User: The target is TsaE, a tRNA threonylcarbamoyladenosine biosynthesis protein from Gammaproteobacteria: MEELIGEKETEDKAKNFASLIKGFKNSLLINLIGNLGAGKTTFVRGLIQELGFDEFVKSPTFTIVESYESDNLKVFHFDLYRIEDDRELQAIGVEDYLTEENAITLVEWPEKSKRYFNNPDYIIELNHCDNDEKRLINIIKDLRQ

The starting minibinder is: QEESEEEKIRRRLRRFAQQKLRKYRYKLEEREDYSEKDEEALRKLFLQIVAIFLNSEVKEMEEKFEELFKEFEKFLQ

A model of the two together, with the target as the first chain:
Amino acid sequence: MEELIGEKETEDKAKNFASLIKGFKNSLLINLIGNLGAGKTTFVRGLIQELGFDEFVKSPTFTIVESYESDNLKVFHFDLYRIEDDRELQAIGVEDYLTEENAITLVEWPEKSKRYFNNPDYIIELNHCDNDEKRLINIIKDLRQ
Amino acid sequence: QEESEEEKIRRRLRRFAQQKLRKYRYKLEEREDYSEKDEEALRKLFLQIVAIFLNSEVKEMEEKFEELFKEFEKFLQ
């Protein structure tokens, strides 16, 4: 577990991770796990910015998915906090997102789905510490690759 | 493997609905008075989109989406 002090360090960690994964082939699924306020959206913001997107990044808590697209890269940001049933994800075509080539899919609250997002390439674990500014991060690469 | 015509229509309509949700979210979030009321409206709209996909015949979906989004746009005014 690594310690991060303040949002700047969380964003910087995300940018370093983005640089690491820029050479990916095909597609990546990245699950973000952590309690409310643990820095998941801050990490996603840093990652999306380093991948070359200038948009303001806010979690799509009420609309479930947000897309960032260029000629050669797609990024899909899911927030499942409000999801109550996998049929919601099925209806909006989650399988279409998961089969896109040249795409990075980032999922907050992946545990809310029983059926989808079960084989991530990376798991980003973020935890709130007893200090308001301190977070703990662990980045786990799925070895089944 | 060849995708069915219904699957093609469903995928087109999912993209259409996603574009509308994105547009409405951004319009609401730009407002100085953006509030829990707007968040609830967006969540309700999302569930209404889900209901159309789950409960409607494919041939009826486009008209139902057009009616749904026309009604939501009154809320945006």

Where do they meet?

Model: The complexes are computer models, and every binding outcome is a prediction drawn from them, not a measurement. The binder's first helix runs past the target's Asp96, Glu66 and Lys58. Its second helix lies against the target's Phe62, Ile64, Ile83, Ile92 and Ala91, with Arg82 and Glu88 alongside.

User: Take the starting design as the template, meaning the best so far. What happens when binder Arg22, in the first helix, goes to Gln?

Model: Predicted affinity rises. Arg22 forms a salt bridge with target Glu66. Gln gives up the charge but hydrogen bonds to both Glu66 and the backbone of target Ser67, so a shorter, neutral amide seems to fit this strand better. Gln22 joins the template.

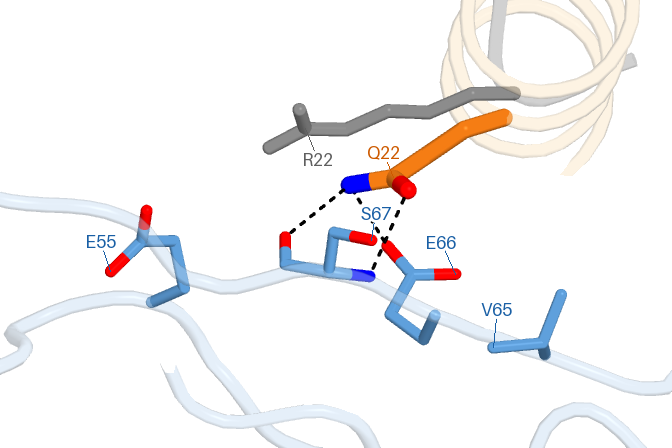
Arg22 to Gln beside target Glu66 and Ser67, with the old side chain gray, the new one orange and target residues blue. The close-ups each come from a single predicted structure, whose polar contacts are dashed; the text goes by what most predictions agree on, which may be fewer bonds.

User: What about Arg14 to Lys and Glu29 to Gln in the first helix, with Leu54 to Lys in the second?

Model: Predicted affinity falls sharply, so the template stays. Lys14 still touches target Ile92 and Gly93, but loses arginine's salt bridge to Asp96 and hydrogen bond to the Ala91 backbone. Gln29 drifts from target Lys58, and Lys54 brings a positive charge near target Arg87. Any of these could contribute.

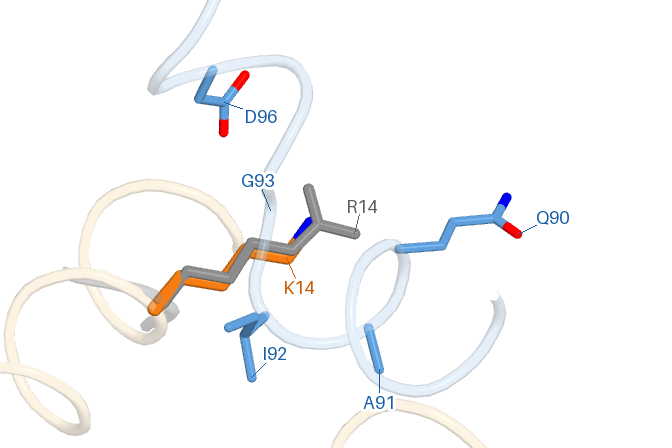
Arg14 to Lys near target Ala91, Ile92, Gly93 and Asp96.

User: And Gln22 to Asn, Arg25 to Lys and Arg43 to Phe?

Model: Predicted affinity holds about level, and none is kept. Asn22 moves its hydrogen bonds to target Thr63 and the Val65 backbone. Lys25, in the first helix, loses target Lys58 and Pro60 but preserves the Glu66 salt bridge. Phe43, in the second, still rests against target Phe62 and Arg82 without the salt bridge to Glu88, which suggests that charge is dispensable.

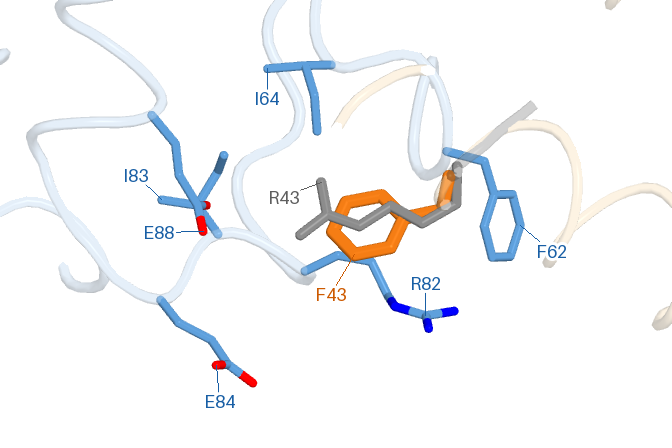
Arg43 to Phe near target Phe62, Arg82 and Glu88.

User: How do Gln22 to Lys, Arg25 to Val and Val50 to Tyr fare?

Model: This is expected to be a much weaker binder, and it is dropped. Lys22 pairs with target Glu66 but loses the Ser67 backbone bond. Val25 trades arginine's contacts, including its salt bridge, for contact with target Phe62. Bulky Tyr50, in the second helix, reaches target Arg87, while binder Phe53 leaves target Ala91. The effects cannot be separated.

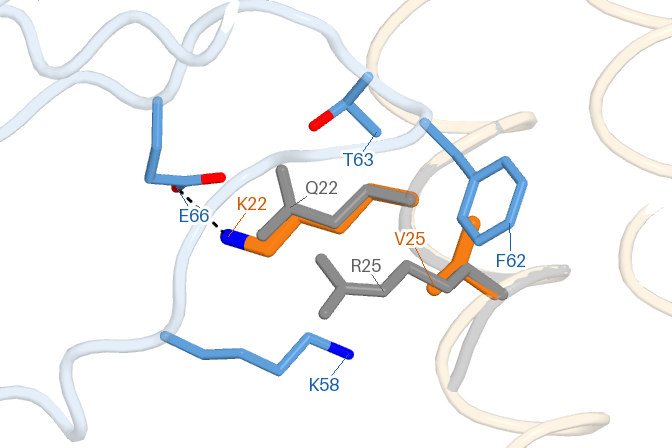
Arg25 to Val and Gln22 to Lys near target Lys58, Phe62, Thr63 and Glu66, with the old binder laid onto the new pose.

User: What does Phe46 to Lys do alone, in the second helix?

Model: Predicted affinity drops steeply, and the binder can no longer be placed reliably. Phe46 nestles among target Ile64, Ile83, Ile92 and Glu88. Lysine probably fails to replace the ring's broad nonpolar surface, and burying its charge among isoleucines would be costly. Phe46 stays.

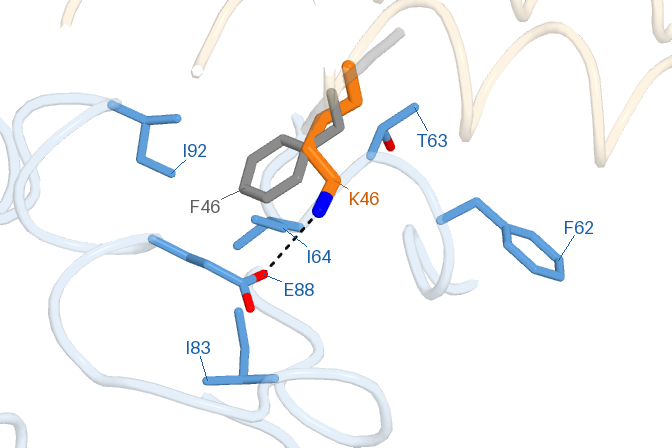
Phe46 to Lys among target Ile64, Ile83, Glu88 and Ile92.

User: And Arg25 to Gln alone?

Model: A weaker binder is expected, so Arg25 stays. Arginine bridges to target Glu66, hydrogen bonds to the Lys58 backbone and touches Pro60 and Thr63. Gln only lies against target Phe62. Since the earlier Lys25 variant keeps the bridge and holds level, a long, positive side chain appears useful here.

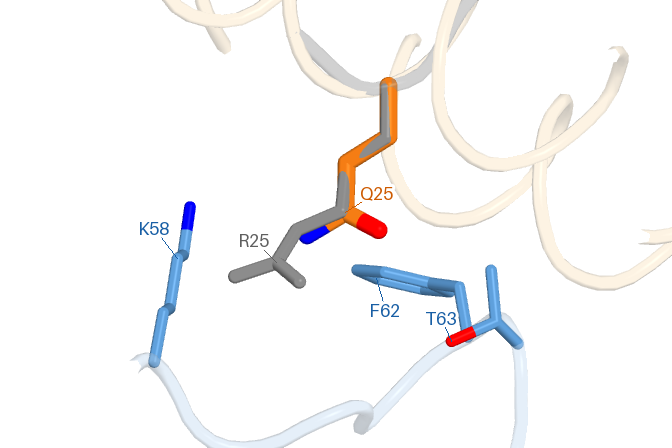
Arg25 to Gln near target Lys58, Phe62 and Thr63, with the old binder laid onto the new pose.

User: What comes of Gln18 to Met and Glu29 to Asp in the first helix, plus Arg43 to His?

Model: The result is expected to be a stronger binder. Gln18 only grazes the target, whereas Met lays a nonpolar chain against its Ile92. Asp29 turns simple contact with target Lys58 into a salt bridge. His43 gives up the target Glu88 bridge, but touches Ile64 and shifts its backbone hydrogen bond from Arg82 to Phe62. No single change can take the credit, and all three enter the template.

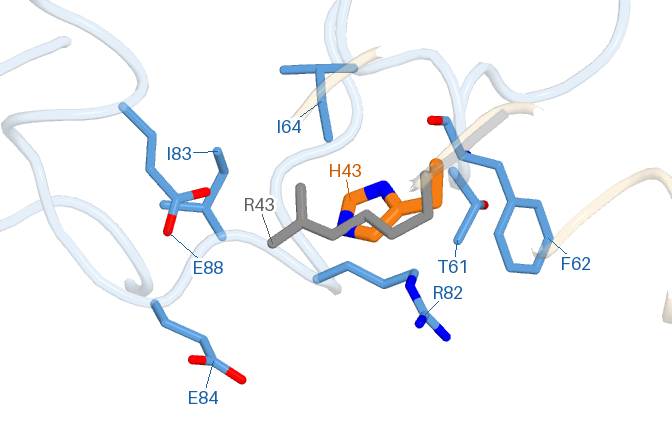
Arg43 to His near target Phe62, Ile64, Arg82 and Glu88.

User: Next, Arg14 to Ser and Leu21 to Tyr in the first helix, with Phe53 to Trp in the second?

Model: Predicted affinity falls a long way, with no dependable model of the complex, so these are discarded. Serine is too short to copy Arg14's link to target Asp96. The larger rings might also crowd target Thr63 and Ala91, where Leu21 and Phe53 rest, but that is conjecture.

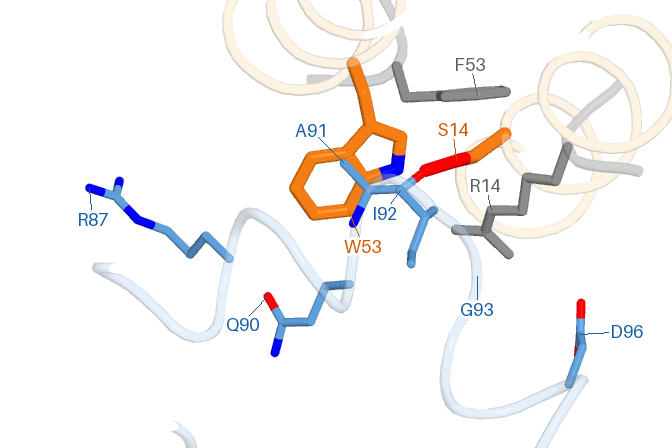
Arg14 to Ser and Phe53 to Trp near target Ala91, Ile92 and Asp96.

User: What about binder Phe65 to Leu, in the third helix?

Model: Predicted affinity is essentially unchanged. Neither side chain makes lasting contact with the target, which fits a position outside the interface. The template keeps Phe65.

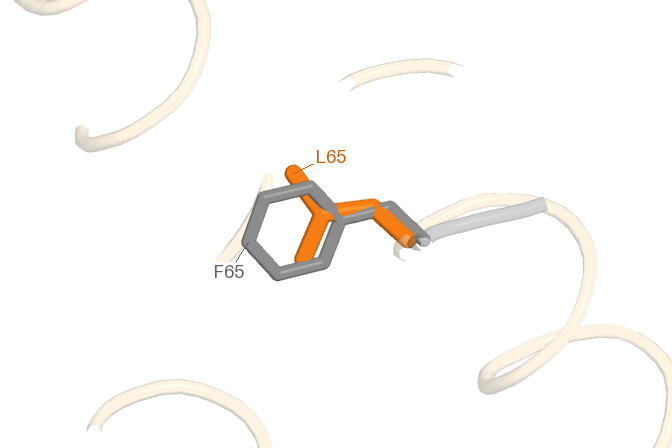
Binder Phe65 to Leu, with no target residue close enough to draw.

User: And Glu39 to Leu and Leu47 to Lys in the second helix, with Lys59 to Glu in the third?

Model: The design is expected to bind about as well, and the template stands. Leu39 touches target Phe62 as Glu does, and binder position 59 stays clear of the target. Lys47 turns a glancing contact into salt bridges with target Glu84 and Glu88. Exposed charge pairs compete with water, which may explain the lack of net gain.

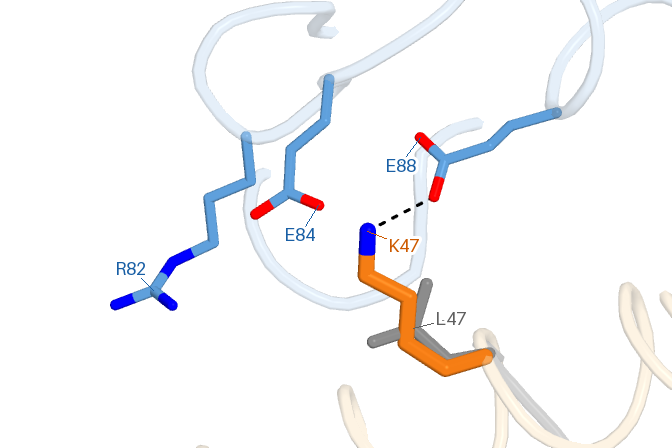
Leu47 to Lys near target Arg82, Glu84 and Glu88.

User: How about Tyr26 to Arg in the first helix, with Glu36 to Gln and Leu42 to Val in the second?

Model: Predicted affinity hardly moves, so none carries forward. Arg26 bridges to target Glu66, which Tyr only brushes, and Val42 sits more closely against target Phe62 and Thr63. Binder position 36 remains out of contact. Elsewhere, binder Arg14 and Arg25 each give up some contact, perhaps offsetting the gains.

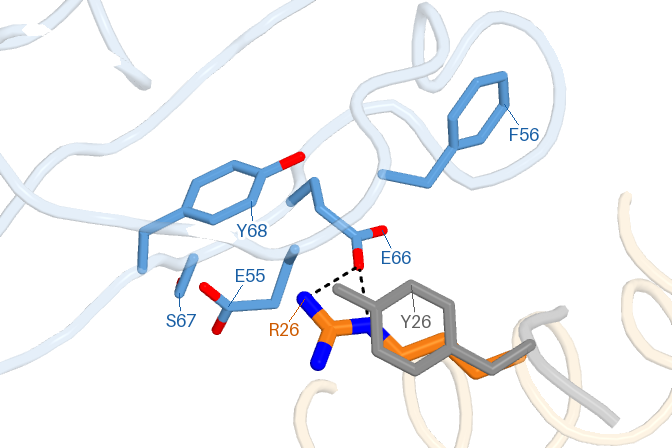
Tyr26 to Arg near target Glu55, Glu66 and Tyr68.

User: What follows from Arg11 to Leu in the first helix, Glu39 to Gln and Phe53 to Trp?

Model: A far weaker binder is predicted, and the template is unchanged. Leu11 cannot form arginine's salt bridge with target Asp96. Gln39 and Trp53 keep their target partners, Phe62 and Ala91. The lost charge and the larger ring are both suspects, but the contacts do not settle it.

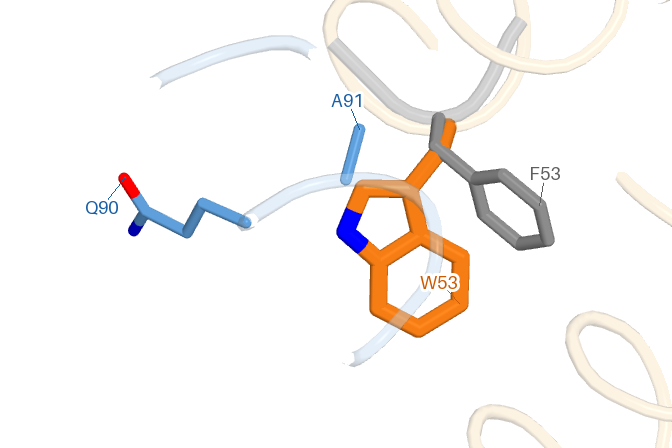
Phe53 to Trp beside target Gln90 and Ala91.

User: And Arg11 to Leu with Phe46 to Met and Phe53 to Arg?

Model: Predicted affinity falls heavily, so these are dropped. Met46 keeps target Ile64 and Ile92 but loses Ile83 and Glu88, and Arg53 leaves Ala91. Both Leu11 and the unchanged binder Arg14 now lack a salt bridge to target Asp96. New contacts from binder Arg15 and Gln19 apparently cannot compensate.

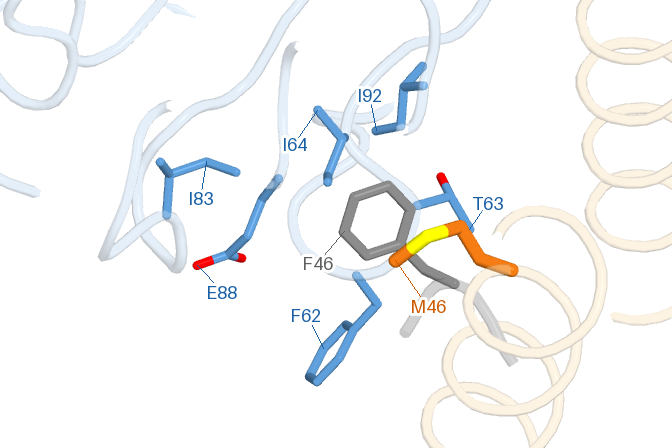
Phe46 to Met among target Ile64, Ile83, Glu88 and Ile92.

User: What about Met18 to Gln, Asp29 to Glu and Phe46 to Tyr?

Model: Predicted affinity stays much the same, and the template remains. Gln18 loses target Ile92, while Glu29 keeps the Lys58 salt bridge. Tyr46 loses target Ile83 but retains Ile64 and Ile92 and hydrogen bonds to Glu88. Another aromatic ring seems acceptable here, and Met18 and Asp29 are not essential in this combination.

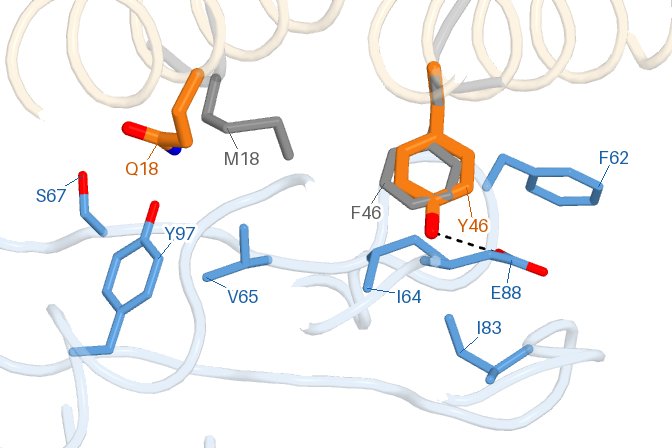
Phe46 to Tyr and Met18 to Gln near target Ile64, Val65, Glu88 and Tyr97.

User: And Arg11 to Lys alone?

Model: An equally strong binder is expected, more or less. Lysine keeps both the contact and the salt bridge with target Asp96, so either positive side chain appears to serve. The template keeps Arg11.

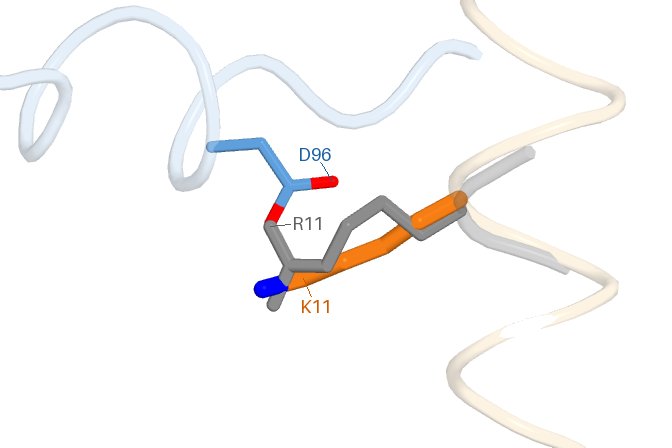
Arg11 to Lys beside target Asp96.

User: How do Arg14 to His, Leu21 to Glu and Leu42 to Phe do?

Model: Predicted affinity plunges, the binder's placement becomes uncertain, and none is kept. His14 lacks arginine's reach and dependable charge for target Asp96. Glu21 puts a charge where leucine touches target Thr63, and Phe42 adds bulk near target Phe62. Which matters most is unknown.

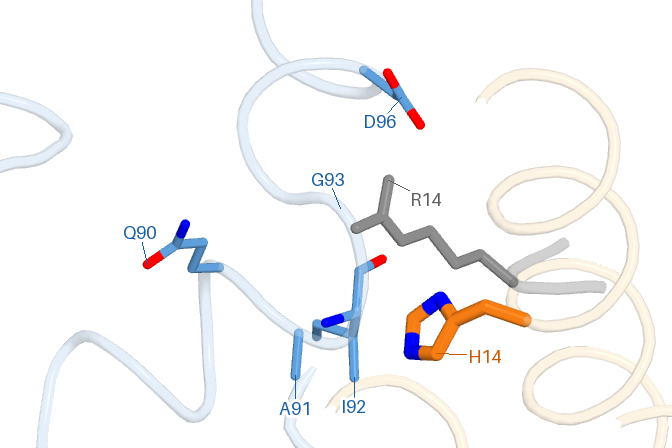
Arg14 to His near target Ala91, Ile92 and Asp96, with the variant laid onto the earlier design's pose.

User: What about Arg11 to Lys, Tyr26 to Arg and Val50 to Ala?

Model: There is little difference in predicted affinity, so the template holds. Lys11 touches target Asp96, this time without a salt bridge. Arg26 pairs with target Glu55 and Glu66, while the smaller Ala50 mostly withdraws from target Glu88 and Ala91. Gains and losses may cancel, or each may be minor.

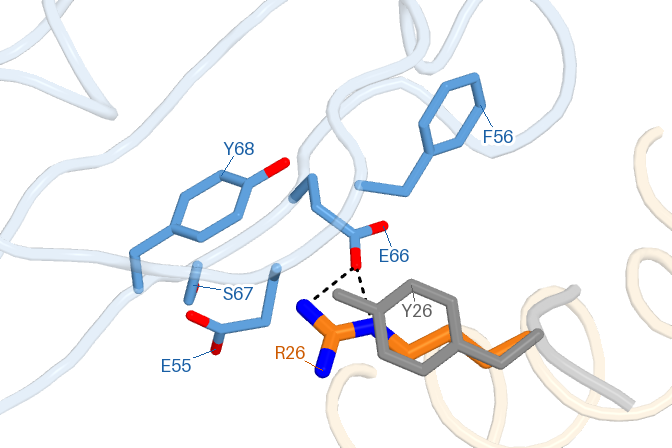
Tyr26 to Arg near target Glu55, Phe56 and Glu66.

User: And Gln22 to His, Leu42 to Phe and Val50 to Asn?

Model: This is expected to bind far more weakly, with no trustworthy arrangement of the complex, and it is set aside. His22 may miss glutamine's bond to the target Ser67 backbone, and Asn50 puts a polar group against target Ala91. Phe42 appears in another sharply weaker prediction too, though never alone.

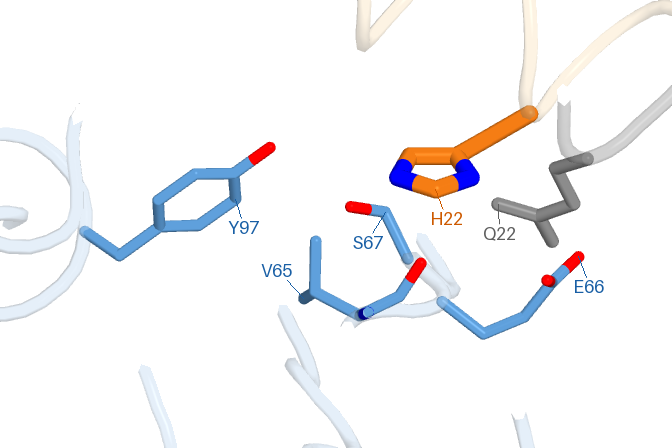
Gln22 to His near target Val65, Glu66 and Ser67.

User: What does Tyr26 to Arg do by itself?

Model: Predicted affinity is about the same, and Tyr26 stays. Arginine replaces a faint contact with a salt bridge to target Glu66 and a hydrogen bond to the Ser67 backbone. Binder Arg25 and Gln22 already engage those partners, so the additions may be redundant.

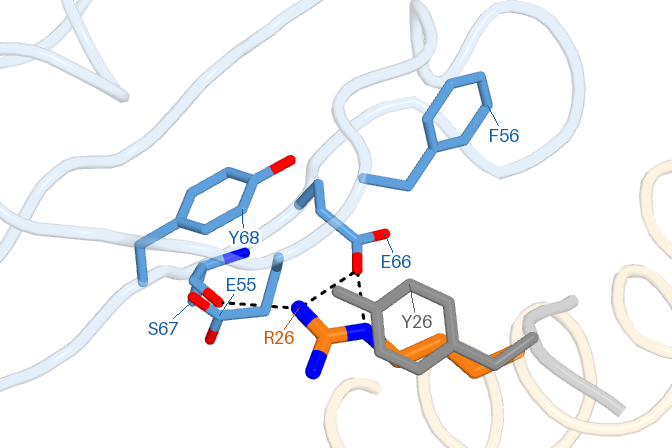
Tyr26 to Arg near target Glu66, Ser67 and Tyr68.

User: Which design is best overall?

Model: The template carrying Gln18 to Met, Arg22 to Gln, Glu29 to Asp and Arg43 to His: QEESEEEKIRRRLRRFAMQKLQKYRYKLDEREDYSEKDEEALHKLFLQIVAIFLNSEVKEMEEKFEELFKEFEKFLQ

It is expected to be a much stronger binder than the start, and its interface is modelled with confidence.

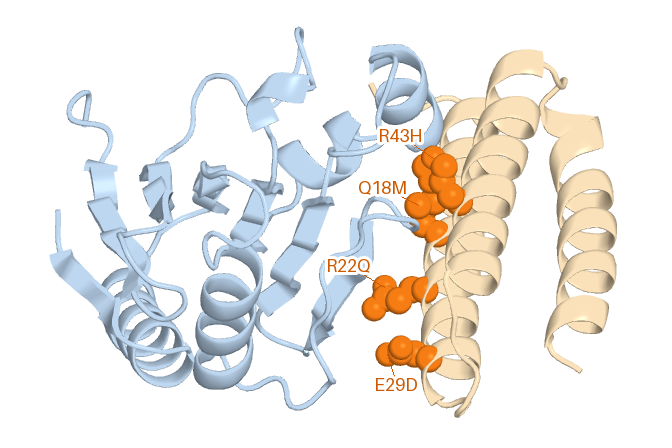
The whole final complex, with the target pale blue, the binder pale orange and side chains that differ from the start as orange spheres.

User: So what does this target want from a binder?

Model: The predictions favor an aromatic ring at binder position 46, against the target's isoleucines, and a long positive side chain at 25 for target Glu66. At 22 they prefer Gln to Arg. Met18, Asp29 and His43 help as a group, meeting target Ile92, Lys58 and Phe62 respectively.

They also favor keeping Arg14 and either Arg or Lys at 11 facing target Asp96, with Phe53 and Leu54 over target Ala91. That evidence is less direct, because the unfavorable changes there always come in combinations.

The clearest things to avoid are Lys at 46 and Gln at 25. More tentatively, avoid large rings at 42 and 50 and a positive charge near target Arg87. Extra salt bridges from binder positions 26 and 47 bring no predicted gain.